The target was the tRNA threonylcarbamoyladenosine biosynthesis protein TsaE: MKFELKSLDDTTSIAKKIAEILESGDVVFLEGDLGTGKTTFVNEIAKIYGTLAKSPTFSLVNLYDGEKRISHIDLYRLETIDEAYNIGIEEILDDDTIKFIEWPEILGDEPFDLKLTFKYEDGKRVLYLEGDALKRGDF

The starting design was a 67-residue minibinder: SAEEYIREIRRLRDFARERGLPDSAERLAEKEIERIEAGEGDPEVLFLRFLAAFRRYIKRWLKSRRR

The predicted pose of the binder on its target:
């Protein structure tokens, strides 16, 4: 499923739909190059839930409380899945927070409920959505 | 033993195929077998990590069957 992000309004509209379908314990993967808007998107979701998510630049894992509990994980600096296990990723994946995981590629075939892929195509920002969580809403 | 862990991973791979879990669940199993065969760590640790990830596939599969 593909959406063109022409403006901040497009981004906010999609974020509202995603926020409505996410459930406790869900795992959300965010893929895309640096500067494509992954962290900004997590911030939009957190605002909808009544909390402010921070960039995980000083911590790999940031926890946020609000109407929904969020774990925001940035795996950019990790090179191997063993490193992810060493920081306790297994316990986080199993907890009841909604997990937003940037740079999830080192996790290999780890299951997810929703994956967001941010890309530039023909000079335009696009967002691809996939995952069984989409069945909970009108996408 | 490594052979016993690989045998069990194969059983779970076959379960995933038969029950229609996502293709990625089968890939997870195949990759873990390859790691164990290549000696890329303690076979028991590799097996337990695989089993935890596979349980998360089962959880999602059970959830998808609710009405």
């Amino acid at each position: 499923m593909k959406f063109e992000l022409k403006s901040l309004d497009d981004t906010t509209s999609i974020a509202k739909k995603i926020a409505e379908i996410l459930e406790s314990g869900d795992v959300v993967f965010l893929e895309g190059d640096l500067g494509t808007g992954k962290t900004t998107f997590v911030n939009e979701i957190a605002k909808i839930y009544g909390t402010l998510a921070k960039s995980p630049t000083f911590s790999l894992v940031n926890l946020y409380d609000g109407e929904k509990r969020i774990s925001h994980i940035d795996l950019y600096r990790l090179e191997t899945i063993d490193e992810a296990y060493n920081i306790g990723i297994e316990e986080i994946l199993d907890d009841d927070t909604i997990k937003f995981i940037e740079w999830p590629e080192i996790l290999g075939d780890e299951p997810f409920d929703l994956k967001l892929t941010f890309k530039y195509e023909d000079g335009k920002r696009v967002l691809y959505l996939e995952g069984d969580a989409l069945k909970r809403g009108d996408f | 033993s490594a052979e016993e862990y690989i045998r069990e991973i194969r059983r779970l791979r076959d379960f995933a195929r038969e029950r229609g879990l996502p293709d990625s669940a089968e890939r997870l199993a195949e990759k873990e077998i390859e790691r164990i065969e290549a000696g890329e760590g303690d076979p028991e640790v590799l097996f337990l990590r695989f089993l935890a990830a596979f349980r998360r596939y089962i959880k999602r599969w059970l959830k998808s069957r609710r009405r």

The site was rich in acidic residues. Binder helix 2 gathered around target D109, while binder helix 3 ran from target D82 and Y85, past L93 and D94, to the target loop carrying E110, P111 and D113. All structures here were modeled, and every binding outcome is a prediction drawn from those models rather than a measurement.

## Mutant 1: R49V

Binder R49, on helix 3, formed a salt bridge with target D82 and rested against Y85. With valine there, the design was inferior by the score and was set aside. The model could not place it reliably. A short, nonpolar side chain probably had little to offer the acidic groups nearby.

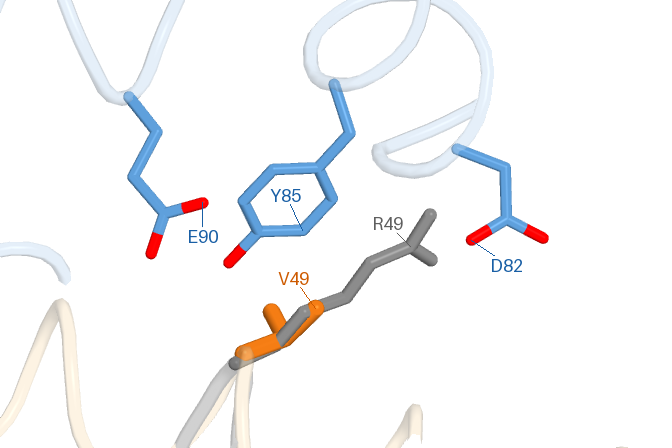
R49V laid onto the baseline pose near target D82, Y85 and E90, with the old side chain gray, the new one orange and target residues blue. Dashes in these pictures mark polar contacts in a single prediction; some don't hold up in repeat predictions, and the text doesn't count them.

## Mutant 2: R27S, Y57I, R60E

Binder R27 and R60 paired with target D109 and D113, respectively, while binder Y57 touched target P111 and hydrogen-bonded to the D109 backbone. The model judged the mutant less likely to bind and found no convincing arrangement for it. Glutamate beside target D113 may have been repelled, though the three effects could not be separated.

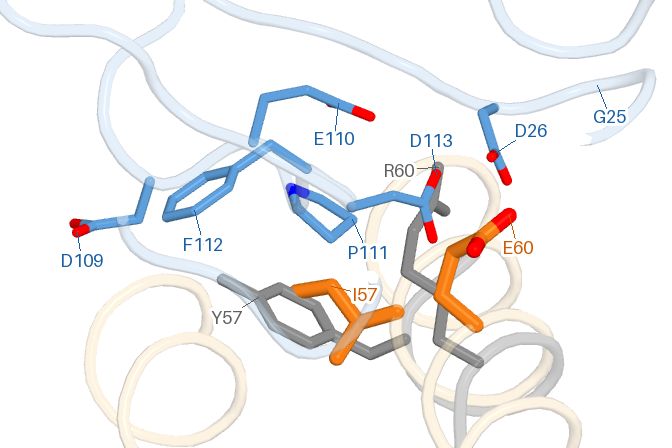
R60E and Y57I laid onto the baseline pose near target D109, P111 and D113.

## Mutant 3: A53V, Y57W, R60Y

Binder A53 only grazed target E110 and P111, and binder Y57 and R60 both leaned on that proline. The score was essentially unchanged, so the baseline stayed. Binder V53 met target E110, binder W57 kept the tyrosine's contacts, and binder Y60 lay along target P111, F112 and D113, hydrogen-bonding to D132. These gains may have offset the salt bridges that were lost.

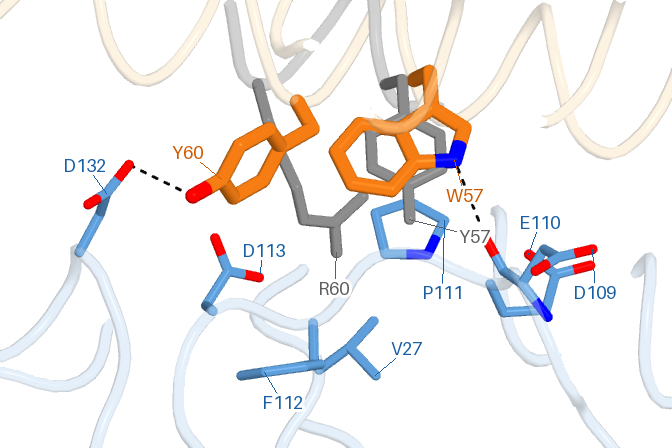
R60Y and Y57W with target P111, F112, D113 and D132.

## Mutant 4: S24T, R56K, R60A

Binder S24 touched target D109, binder R56 bridged target D94 and E110, and binder R60 paired with target D113. This combination proved inferior by the score, with no dependable complex to inspect. Losing two arginines at an acidic surface was a plausible cause.

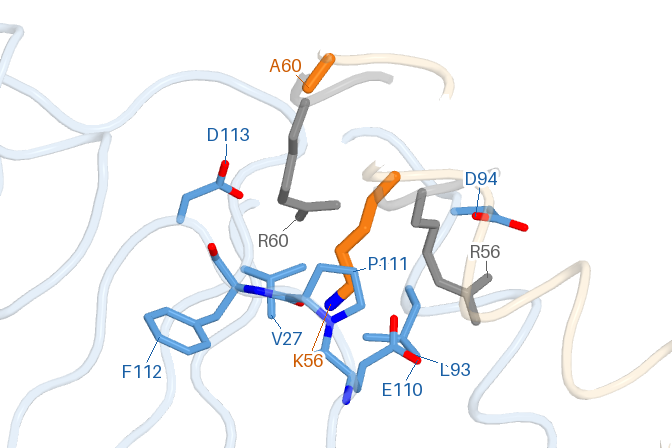
R56K and R60A laid onto the baseline pose near target D94, E110 and D113.

## Mutant 5: R56Y

Besides its two salt bridges, binder R56 lay against target L93. Tyrosine made binding less likely, by the model, and left the binder's placement uncertain. An aromatic ring can cover a leucine, but it presumably could not replace a positive charge between two carboxylates.

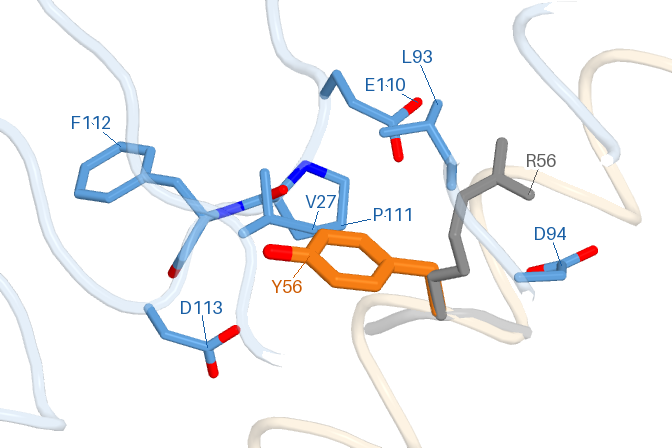
R56Y laid onto the baseline pose near target L93, D94 and E110.

## Mutant 6: R49H

The baseline was still the starting design, with binder R49 contacting target D82 and Y85. Histidine was far superior by the score, and this mutant became the baseline. Binder H49 kept target Y85 but exchanged the D82 salt bridge for contact and a hydrogen bond with E90. Elsewhere, binder K63 lost its salt bridge to target D26. A compact ring able to both pack and hydrogen-bond apparently suited this spot better than a long, charged chain.

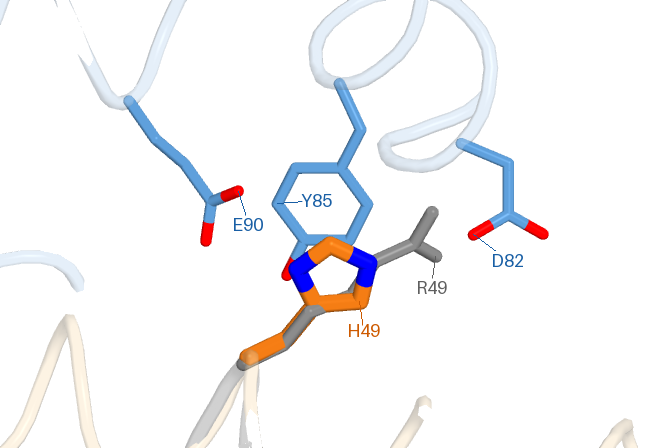
R49H with target D82, Y85 and E90.

## Mutant 7: A53K

Binder A53 made only glancing contact with target E110 and P111. By the score, lysine was inferior, and it was not kept. Binder K53 reached target E110 and hydrogen-bonded to the L107 backbone, but binder L28 lost target D109 and binder R35 lost a salt bridge to target D82. Accommodating the long side chain may have disturbed helix 2.

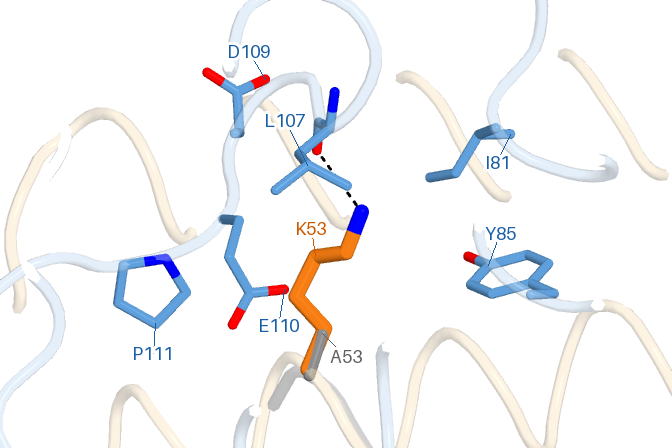
A53K with target L107, D109, E110 and P111.

## Mutant 8: H49M

Binder H49 sat against target Y85 and hydrogen-bonded to E90. The methionine mutant was far less likely to bind, by the model, and gave no trustworthy pose. Methionine's side chain cannot donate a hydrogen bond, which probably mattered beside that glutamate.

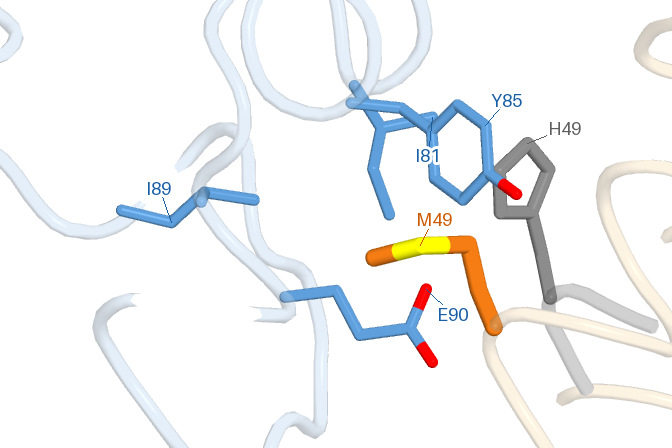
H49M with target I81, Y85, I89 and E90.

## Mutant 9: D42S, A52G, A53S

Binder D42, in a loop, had no lasting target contact, while binder A52 brushed target E90 and binder A53 brushed target E110 and P111. Together the substitutions were superior by the score, and all three joined H49 in the baseline.

Binder S42 hydrogen-bonded to target D82 through both backbone and side chain, and binder S53 hydrogen-bonded to target E110. Binder G52 remained marginal. Binder R35 now bonded to the target I106 backbone, and binder V45 reached target I81, although binder R27, K31 and R35 lost salt bridges. Small hydroxyl groups and one less negative charge plausibly allowed a closer fit, but no single substitution could be credited.

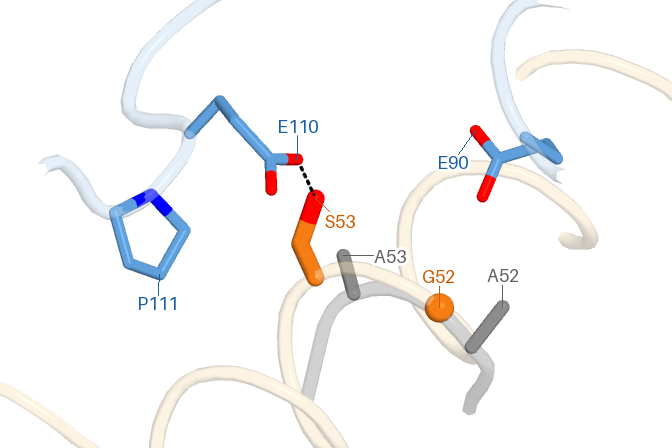
A53S and A52G with target E90, E110 and P111.

## Mutant 10: I33V, V45T, H49M

Binder I33 had no steady target partner, and binder V45 touched target I81, D82 and Y85. In this baseline, binder H49 hydrogen-bonded to both target E90 and the L107 backbone. The model rated the mutant less likely to bind. Binder T45 added a hydrogen bond to target D82, while binder M49 nestled among target I81, Y85, I89 and E90 without either of histidine's bonds. That loss likely outweighed the gain, consistent with mutant 8.

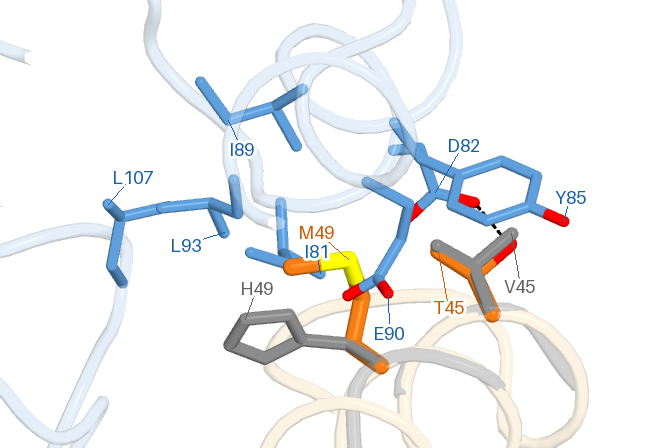
H49M and V45T with target I81, D82, Y85, I89 and E90.

## Mutant 11: H49K

Binder H49 fitted among target I81, E90 and L107. Lysine left the design far inferior by the score. Binder K49 paired with target D82 and touched Y85, as the original arginine had. Helix 2 regained its salt bridges to target D109, but the backbone hydrogen bonds involving binder R35 and S42 disappeared. A long cation seemed to draw the interface back toward its starting arrangement.

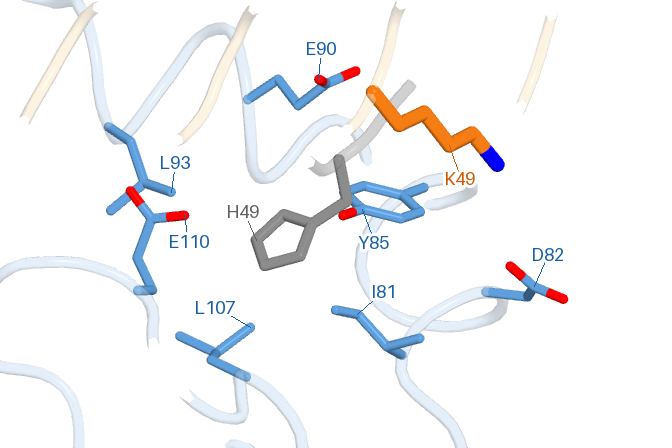
H49K with target I81, D82, Y85, E90 and L107.

## Mutant 12: L28F, R35Q, R60K

Binder L28 touched target D109, binder R35 engaged target I106 and G108, and binder R60 paired with target D113. Binding became far less likely, by the model. Binder F28 and K60 preserved their predecessors' contacts, but Q35 made no steady ones, and binder H49 no longer packed against target L107. This suggested R35Q as the main cause, although it was not tested alone.

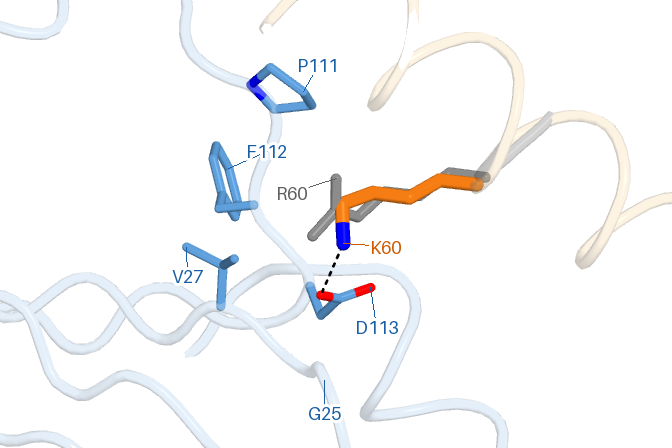
R60K with target P111, F112 and D113.

## Mutant 13: L28R, R55L, R56V

Binder L28 lay against target D109, binder R55 paired with target D94, and binder R56 now bridged target E90, D94 and E110. The result was far inferior by the score, and no reliable complex emerged. Replacing two arginines with hydrophobic residues probably left that acidic cluster poorly compensated.

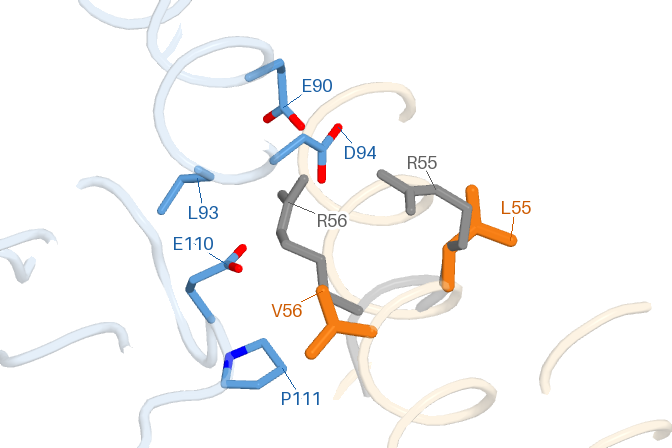
R56V and R55L laid onto the baseline pose near target E90, L93, D94 and E110.

## Mutant 14: S42D, H49Q, S53A

Binder S42, H49 and S53 hydrogen-bonded to target D82, E90 and E110, respectively. By the model, this mutant was far less likely to bind. All those bonds vanished, binder Q49 touched only target Y85, and binder R35 and V45 lost contacts too. Glutamine apparently could not stand in for the histidine ring, though the two reversions clouded the comparison.

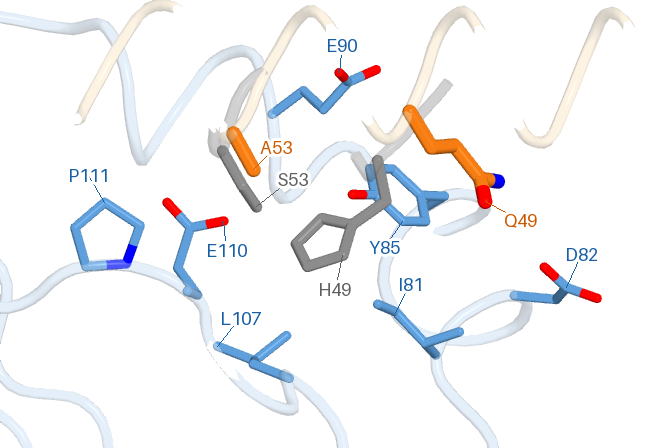
H49Q and S53A with target Y85, E90, L107 and E110.

## Mutant 15: R56Y

Binder R56 held three target carboxylates in this baseline, compared with two at the start. Tyrosine was far inferior by the score, and the model could not settle on a pose. The larger penalty than in mutant 5 may have reflected the arginine's wider charge network.

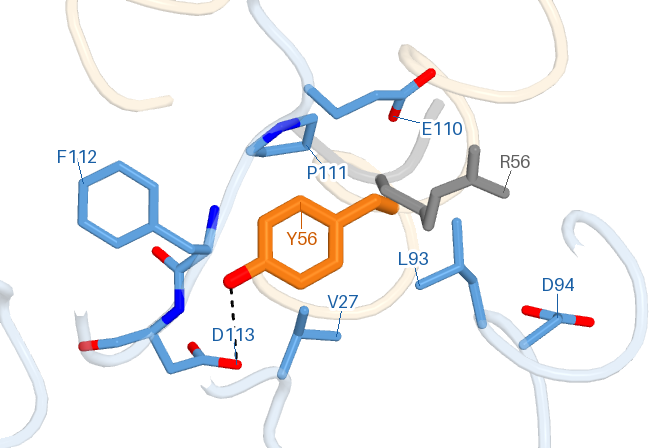
R56Y with target L93, D94, E110 and P111.

## Mutant 16: L28F, S53N, R56K

Binder L28 contacted target D109, while binder S53 and R56 shared target E110. The model found the mutant far less likely to bind, with no credible placement to explain why. Lysine kept the charge but perhaps could not span several carboxylates as arginine's guanidinium group did. The other substitutions may also have contributed.

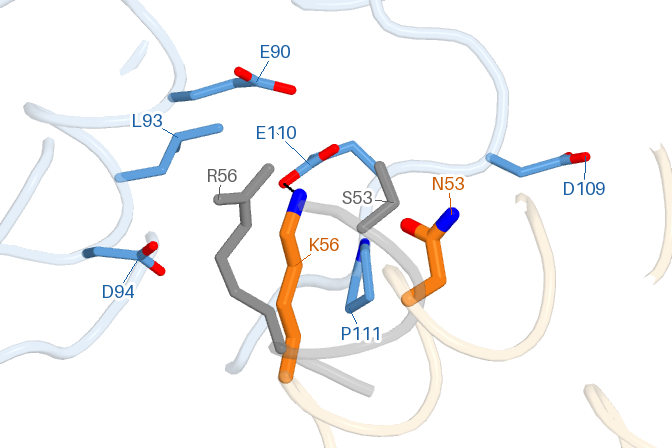
R56K and S53N with target E90, D94 and E110.

## What the predictions favored

The best design was mutant 9, which carried D42S, R49H, A52G and A53S and was far superior to the start by the score: SAEEYIREIRRLRDFARERGLPDSAERLAEKEIERIEAGEGSPEVLFLHFLGSFRRYIKRWLKSRRR

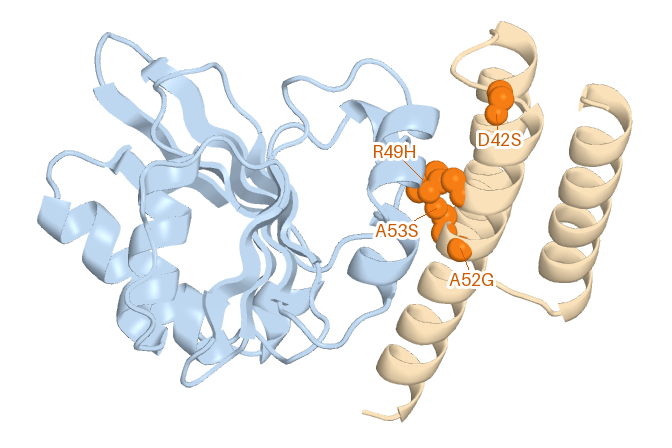
The final complex, with the target pale blue, the binder pale orange and the side chains that differ from the start as orange spheres.

The predictions most clearly favored two residues on binder helix 3. Position 49 called for histidine, packed among target I81, E90 and L107 and hydrogen-bonded to the latter two. Position 56 called for arginine, lying over target L93 and linking E90, D94 and E110.

The supporting positions were less firmly established. Serines at binder positions 42 and 53 supplied hydrogen bonds to target D82 and E110, and binder R35 held the target I106 backbone. Binder V45, L46 and L48 gave hydrophobic cover to target I81 and Y85, while binder Y57 covered target P111. Binder R55 and R60 paired with target D94 and D113, although tyrosine at binder position 60 was tolerated in one combination.

The predictions argued against nonpolar or long cationic side chains at binder position 49, lysine at 53, and giving up arginine at 56. Although the site was acidic, extra positive charge did not reliably help. The model favored arginine where target carboxylates clustered, and compact hydrogen-bonding side chains at binder positions 42, 49 and 53.